The nanobody in these notes covers a broad, largely greasy face of its target, a DUF6941 family protein from Bacillaceae. Strands supply most of that face: A13 to Q15, I21, I58, I60, V73, A78 to I80, and the long run from M101 to F107. Loops add T75 to D77, P81, A84, R108 and N109 around the edges. Apolar side chains dominate, but E14, D77, D106 and R108 bring charge, and some backbone groups are open to hydrogen bonding.

Structures and binding effects alike are computed here, and only experiments could confirm them. Residues are numbered sequentially along each chain, not by an antibody scheme.

Target sequence: MPKVATFMYCERAEQDQNGKIQISNPLLAMIPLYVPGTFSFSVVFSVTGITIDQDNSIRILFKGPNESEAPLVDTGDALIPKGALDTPIDTRDVPIEFKGMMFNLDFRNINLKYEGIYTSIVYINGDLTGEFPIYVKAGEPQ

Starting nanobody, the first running best: EVQLVESGGGVVQPGGSLRLSCVASRIISTMSFLAWYRQTPGNQRDWLATILSISSIYYADSVKGRFTVSRDNAKNTVYLQMNSLRPEDTALYYCRDFISGYWGQGTLVTVSS

The two are predicted to dock like this:
């Protein structure tokens, strides 16, 4: 059964040439200079328990606190093709349920209209698989 | 409205090479979750390759070893390098950025003698 594990908001995440992720400034809350205002951030998470012998789908949303408004981000269903893993295939002794994929999604200049709780939502194969809230509050004037 | 623009298509002899580009008209992501597809008339789009932002790049068996995806973050551009081209590679080639949800309009590749 698919699971989202290790979900983190951060200021920036970059993938090095070996496919390894480097995470800068994990975030407990988003503190833009102004609300309303723009904010750039990354989310890093892993998915385990997907079946590598078939195609899978993933959909990621980022929603604001006002439920009546459309999500700020909606990827739609994206193909995770059969055989896709970010664990090297030649590590054959690793049980399949511990193999997974790391996602680094980078969101640039997202318009945050409101202070309050924003939520990242992950669907795998159409099933709600995780919800990850974060609080947004405008920074203090400097 | 944000669009992706594919370019670099053209006519090439069998065994030749082409390099396609996919560029976002506005920066709303780093092109970190993206796939390449191609489509021939009367057929559905065929998946070719996927960048999964932390994962390795994955290829369909039909192009593995001949096609290579790369990314230039400074230019917000993803490339598809196509080598050892065959007549059956003739198609309209598309990119899709999953973060923004946009498709490109496609660039035509014709492989003929």
């Amino acid at each position: 059964m698919p699971k989202v594990a290790t979900f983190m908001y951060c200021e920036r995440a970059e993938q090095d040439q070996n496919g390894k992720i480097q995470i800068s400034n994990p975030l407990l809350a988003m503190i833009p200079l102004y609300v309303p205002g723009t904010f750039s951030f990354s989310v890093v998470f892993s998915v385990t328990g997907i079946t590598i012998d078939q195609d899978n789908s993933i959909r990621i949303l980022f929603k604001g606190p006002n439920e009546s408004e459309a999500p700020l981000v909606d990827t739609g269903d994206a193909l995770i093709p059969k055989g896709a893993l970010d664990t090297p295939i030649d590590t054959r002794d690793v049980p399949i349920e511990f193999k997974g994929m790391m996602f680094n999604l980078d969101f640039r200049n997202i318009n945050l209209k409101y202070e309050g709780i924003y939520t990242s939502i992950v669907y795998i194969n159409g099933d709600l698989t995780g919800e990850f809230p974060i609080y947004v509050k405008a920074g203090e004037p400097q | 409205e944000v669009q992706l623009v594919e370019s670099g298509g053209g006519v090439v002899q069998p065994g030749g090479s082409l390099r396609l580009s996919c560029v976002a008209s506005r920066i709303i992501s780093t092109m970190s979750f993206l796939a390449w597809y191609r489509q021939t008339p009367g057929n559905q789009r065929d998946w070719l390759a996927t960048i999964l932002s932390i994962s390795s790049i994955y290829y369909a068996d039909s192009v593995k070893g001949r096609f290579t995806v790369s990314r230039d973050n400074a230019k917000n551009t993803v490339y598809l390098q196509m080598n050892s081209l065959r007549p059956e590679d003739t198609a309209l080639y598309y990119c899709r950025d999953f973060i923004s949800g946009y498709w490109g309009q496609g660039t035509l590749v014709t492989v003929s003698s």

## Mutant 1: L52I and S55W

Both substitutions fell in CDR2. In the starting design L52 lay against the target's M101, while S55 made a backbone hydrogen bond to Q15. The mutant was predicted to bind about as well as the start, which stayed the running best. I52 now met I80 and F103, and the W55 side chain hydrogen-bonded to the backbone of G19 while covering I21 and M102. In CDR1, however, I27 lost R108 and T30 lost D106. Gains and losses probably offset each other.

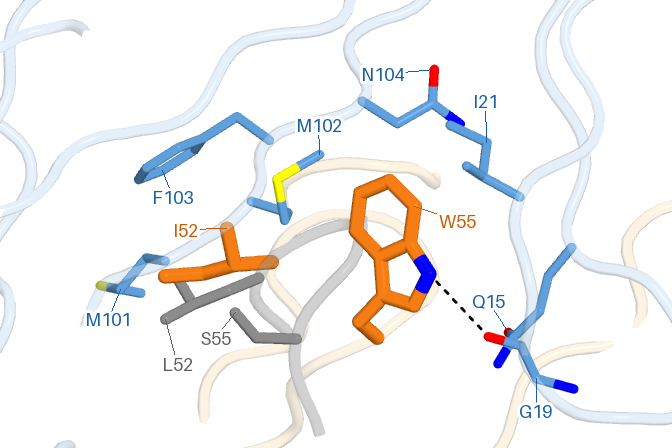
Close-up of L52I and S55W near target residues Q15, G19, I21, M101 and F103, with old side chains gray, new ones orange and the target blue. Only one of the repeated predictions is pictured each time, with dashes for its possible hydrogen bonds; the text goes by what most predictions agree on, which may be fewer bonds.

## Mutant 2: S32G and F33L

These neighbors sit in CDR1. S32 only grazed the target's N104 and D106, whereas F33 rested on A78 and L105. The pair was predicted to impair binding severely, and the running best was kept. The model did not settle on a reliable binding arrangement, so there are no new contacts to read. Glycine is unusually flexible and may have loosened the loop, but the two substitutions cannot be separated.

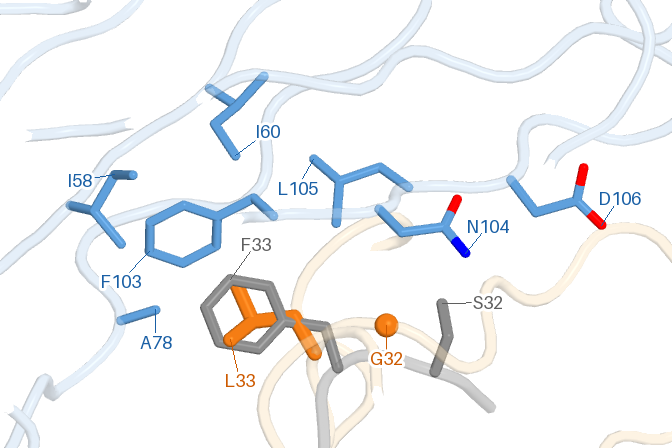
Close-up of S32G and F33L with target residues A78, N104, L105 and D106.

## Mutant 3: S29E and R96S

S29 in CDR1 lay at the margin of contact with the target's D106 and R108. R96 in CDR3 was similarly marginal to T75 and D77. The mutant was predicted to bind far worse, so the starting design remained the running best. Again no trustworthy placement emerged. Both substitutions made the binder more negative near acidic target residues, D106 and D77, so less favorable charge pairing is a plausible cause.

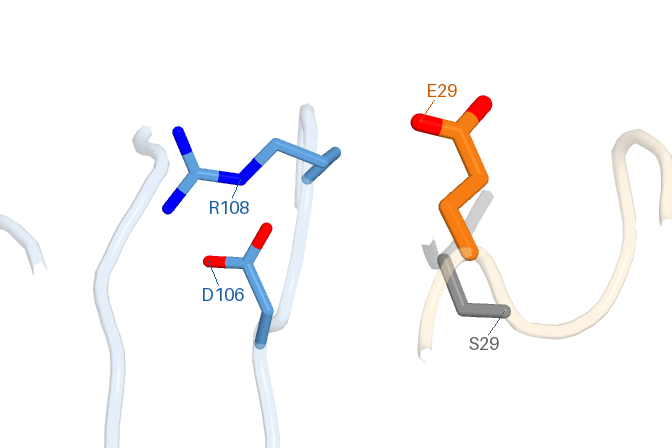
Close-up of S29E with target residues D106 and R108.

## Mutant 4: F33V and S53Q

F33 was changed again, this time to valine, still from a side chain resting on the target's A78 and L105. In CDR2, S53 contacted N104 and used its side chain to hydrogen-bond to that residue's backbone. Predicted affinity fell sharply, and the running best did not change. The complex was not modelled with confidence. Glutamine is much bulkier than serine and may have crowded the space beside N104, though F33V could equally be to blame.

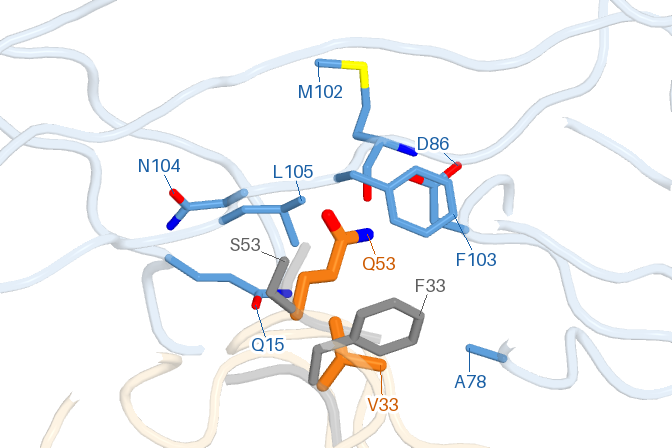
Close-up of F33V and S53Q, laid onto the earlier design's pose, with target residues A78, N104 and L105.

## Mutant 5: S55D and Y58N

S55 offered its backbone hydrogen bond to the target's Q15, and Y58, later in CDR2, lay against A84. Together these substitutions were expected to reduce affinity greatly, leaving the running best in place. No dependable interface was predicted. Asparagine is smaller and more polar than tyrosine, so it would probably cover the apolar surface at A84 less well; the share owed to S55D is unknown.

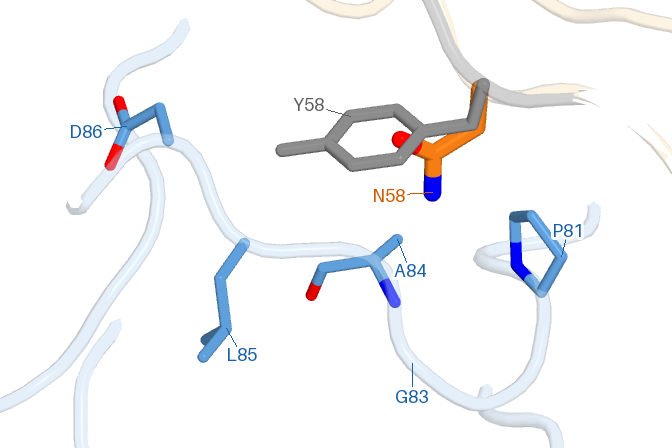
Close-up of Y58N, laid onto the earlier design's pose, with target residues P81, A84 and L85.

## Mutant 6: F33Y and S55M

Here F33, seated on the target's A78 and L105, became tyrosine, and S55, with its backbone bond to Q15, became methionine. The mutant was predicted to bind far worse and was set aside. Its placement on the target was unreliable. Tyrosine keeps the aromatic ring but adds a polar hydroxyl, which may suit the apolar A78 and L105 poorly. S55M remains a possible culprit.

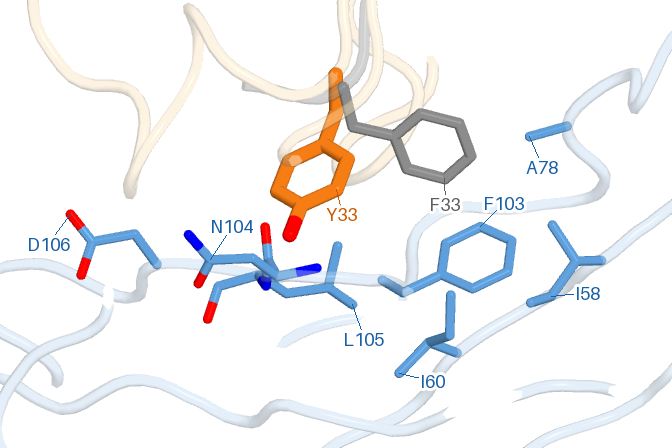
Close-up of F33Y, laid onto the earlier design's pose, with target residues A78, F103 and L105.

## Mutant 7: I28V and S55V

I28 in CDR1 made only slight contact with the target's D106 and R108, and S55 held Q15 through its backbone. Binding was predicted to be much the same, so the start was still the running best. V28 stayed peripheral, near R108, while V55 lay against Q15. S32 gained a side-chain hydrogen bond to the backbone of D106, but I54 gave up its backbone bond to Q15 and its contact with I21, meeting E14 instead. This looks like another near-even exchange.

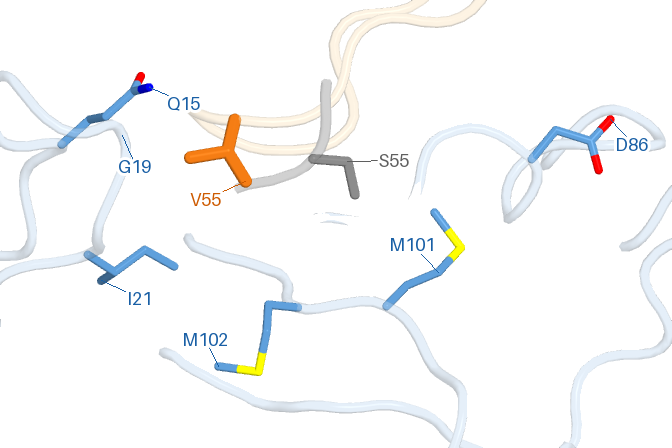
Close-up of S55V with target residues Q15, G19, I21 and M102.

## Mutant 8: L52F and Y58F

Both CDR2 substitutions put phenylalanine near the apolar surface. L52 had touched the target's M101, and Y58 had touched A84. The mutant was predicted to bind better than the start and became the running best. F52 lay on I80 and F103; F58 kept A84 and added P81 and M101. The pair probably gained by covering more apolar surface, despite losing I27's contact with R108 and I54's with I21. How much each contributed is unresolved.

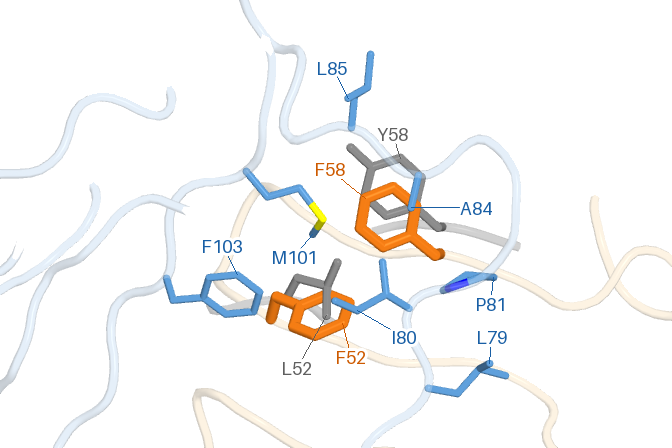
Close-up of L52F and Y58F with target residues I80, P81, A84, M101 and F103.

## Mutant 9: S53G

This substitution was made alone, on the design carrying F52 and F58. There S53 came only marginally near the target's Q15. Removing its side chain was predicted to improve binding, and G53 was carried forward in the new running best. G53 itself still made only slight contact, with Q15 and N104. Around it, S32 reached L105, I54 reached N104 and F58 reached I80. The smaller residue may have let the neighboring side chains settle closer.

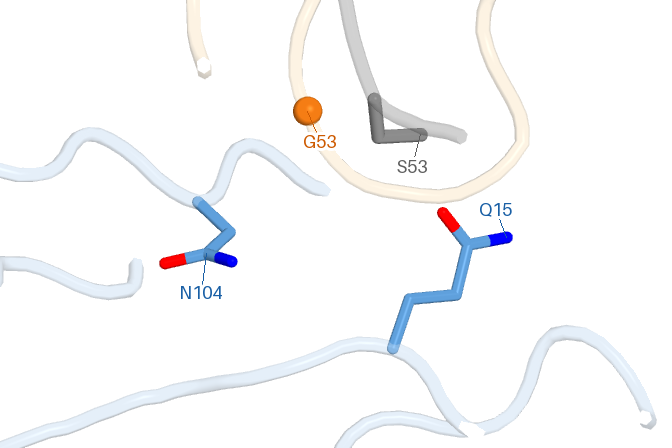
Close-up of S53G with target residues Q15 and N104.

## Mutant 10: I28Y and F33Y

I28 skirted the target's R108, while F33 now sat among I60, T75, A78 and L105. With tyrosine at both positions, the mutant was predicted to bind far worse, and the running best stood. No reliable pose was available. The hydroxyl of Y33 may again have been unwelcome in apolar surroundings, but bulky Y28 came with it, so the cause is not isolated.

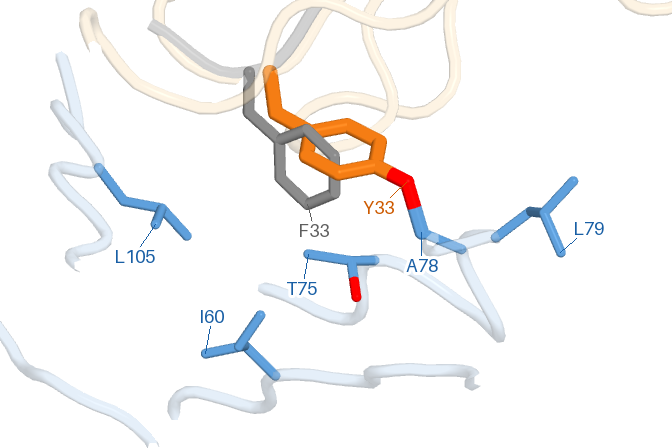
Close-up of F33Y with target residues I60, T75, A78 and L105.

## Mutant 11: F52L and F58Y

This mutant restored the starting residues at two CDR2 positions while keeping G53. F52 had touched the target's I58, A78, I80 and F103; F58 had touched I80, P81, A84 and M101. Predicted affinity was practically unchanged, and the running best kept both phenylalanines. L52 retained I80 and F103, and Y58 retained P81, A84 and M101. These preserved apolar contacts may explain the small effect. With G53 present, the two phenylalanines offered no clear advantage.

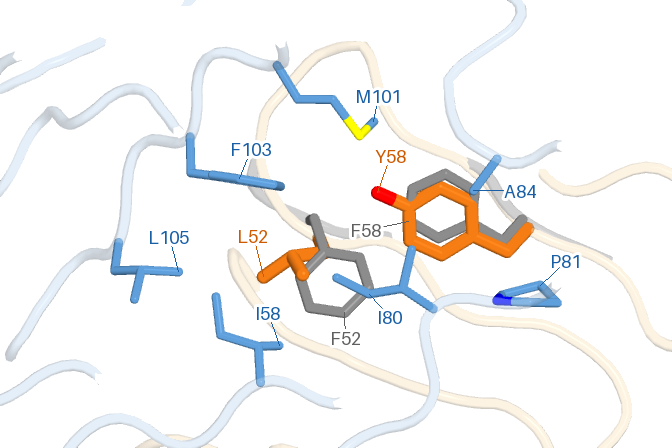
Close-up of F52L and F58Y with target residues I58, I80, P81, A84, M101 and F103.

## Mutant 12: I54N and I99S

I54 in CDR2 touched the target's Q15, I21 and N104. I99 in CDR3 lay against L105 and F107. Replacing both with polar residues was expected to reduce affinity greatly, and the running best was retained. The interface could not be modelled reliably. Loss of apolar side chains is the likely problem, though the two positions changed together.

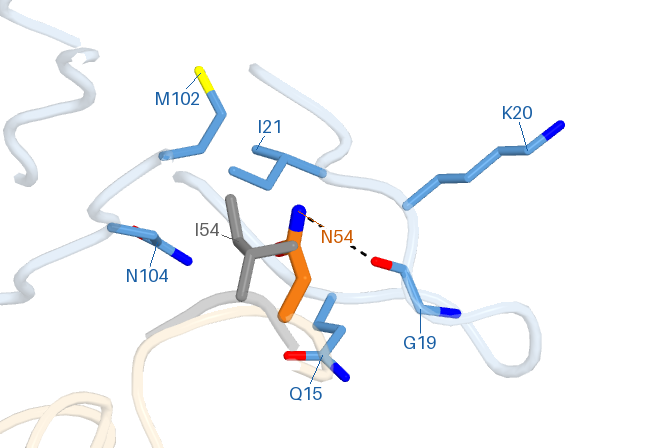
Close-up of I54N with target residues Q15, I21, M102 and N104.

## Mutant 13: S32I and I99L

S32 contacted the target's L105 and hydrogen-bonded through its side chain to the backbone of D106. I99 covered L105 and F107. This mutant was predicted to bind far worse, with no change to the running best. A dependable pose was missing here too. Isoleucine cannot replace serine's side-chain hydrogen bond, which may have mattered; whether I99L also did harm is unclear.

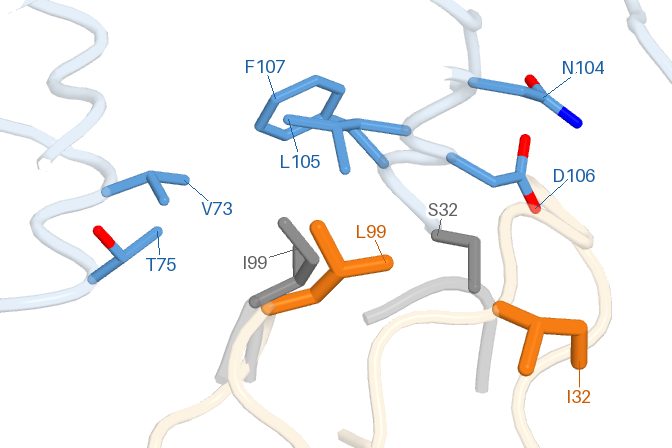
Close-up of S32I and I99L, laid onto the earlier design's pose, with target residues V73, L105, D106 and F107.

## Mutant 14: S32L

Here S32 was changed alone, from the same contact with the target's L105 and the same side-chain bond to the backbone of D106. The mutant was predicted to bind worse, and S32 stayed in the running best. L32 made only glancing contact with N104, and F58 lost I80. Leucine has no polar group to replace the lost hydrogen bond, which probably accounts for part of the drop.

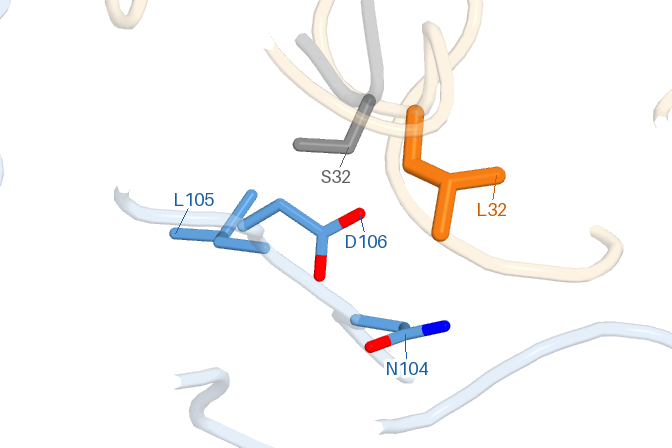
Close-up of S32L with target residues N104, L105 and D106.

## Mutant 15: I54F and S56N

I54 touched the target's Q15, I21 and N104; S56, also in CDR2, scarcely reached M101 and M102. The two substitutions were predicted to improve binding, and both entered the new running best. F54 spread over A13, E14, Q15 and N104, with a backbone hydrogen bond to N104. N56 met M101 and F103, and its side chain hydrogen-bonded to the backbone of M102. Larger side chains probably extended the contact surface, but the gain belongs to the pair.

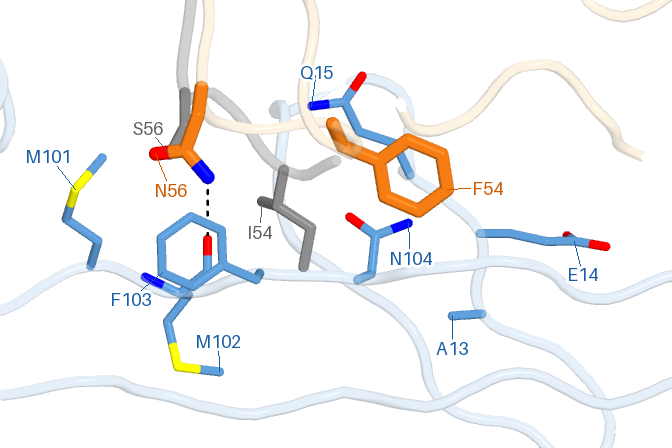
Close-up of I54F and S56N with target residues A13, E14, Q15, M101, M102, F103 and N104.

## Mutant 16: F33L and F98Y

F33 touched the target's T75, A78 and L105, and F98 in CDR3 touched T75 and A78. The mutant was predicted to bind better and became the running best. L33 and Y98 kept the same target partners as the residues they replaced. Elsewhere, S32 gained contact with D106, while T30 lost D106 and I99 lost V73. These contacts do not clearly explain the improvement, nor do they show which substitution mattered more.

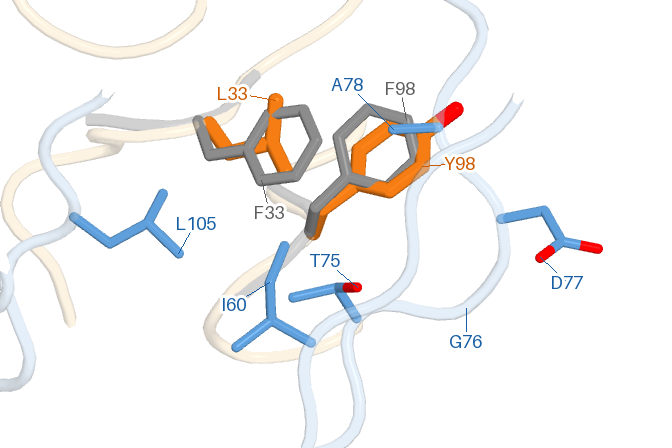
Close-up of F33L and F98Y with target residues I60, T75, A78 and L105.

## Mutant 17: Y98H and I99T

Y98 lay against the target's T75 and A78, and I99 against L105 and F107. The pair was predicted to impair binding, so neither substitution was adopted. H98 gained a side-chain hydrogen bond to the backbone of T75 but lost A78. T99 was left with only faint contact around V73, T75, L105 and F107. Threonine is smaller and more polar than isoleucine, a likely handicap on this apolar patch.

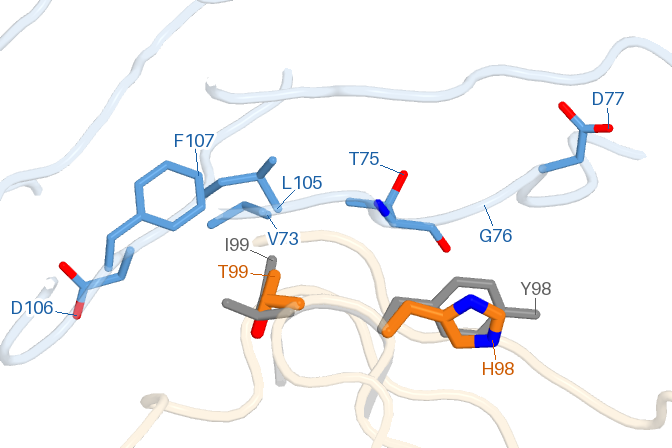
Close-up of Y98H and I99T with target residues V73, T75, A78's neighbor D77, L105 and F107.

## The overall best

The final running best was mutant 16, carrying F33L, L52F, S53G, I54F, S56N, Y58F and F98Y relative to the start. It was predicted to bind far better than the starting design, with a confidently modelled interface.

Final sequence: EVQLVESGGGVVQPGGSLRLSCVASRIISTMSLLAWYRQTPGNQRDWLATIFGFSNIFYADSVKGRFTVSRDNAKNTVYLQMNSLRPEDTALYYCRDYISGYWGQGTLVTVSS

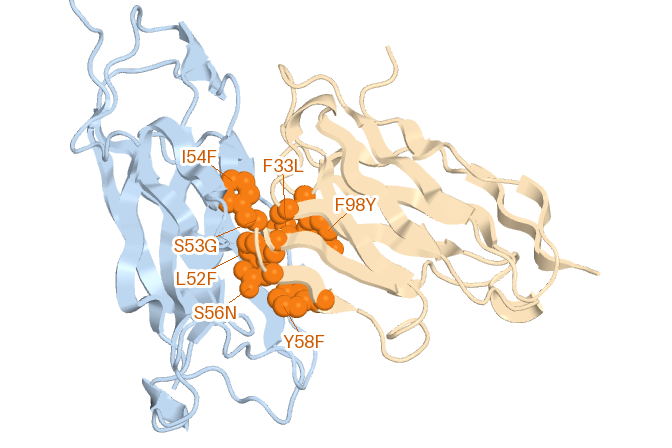
The whole final complex, with the target pale blue, the binder pale orange and the side chains that differ from the start shown as orange spheres.

## What this target wants from a binder

The predictions favor a broad apolar contact from CDR2, supported by CDR1 and CDR3. Positions 52 and 58 suit large apolar or aromatic side chains over I80, P81, A84, M101 and F103. Phenylalanine served well at both, but L52 with Y58 did about equally well once G53 was present. Position 54 favors an apolar side chain, with F54 in the best design, and N56 adds a polar link to the backbone of M102.

Position 53 favors glycine; bulky Q53 appeared only in a much weaker pair. Position 55 is less clear: tryptophan and valine appeared in neutral pairs, aspartate and methionine in poor ones, and serine was never surpassed.

In CDR1, S32 is worth keeping for its bond to the backbone of D106, since S32L alone was unfavorable. L33 belongs to the best design, yet it also appeared in a failed pair with S32G, so its value may depend on its surroundings. Tyrosine at 33 is best avoided, having accompanied two large predicted losses.

In CDR3, an aromatic residue at 98 fits beside T75 and A78, and I99 suits L105 and F107. Serine, threonine and leucine at 99 all came with predicted losses, though never alone. W47 also contributes, covering L79 and P81, but was never varied. Finally, the predictions advise caution about adding negative charge near D106 or removing positive charge near D77.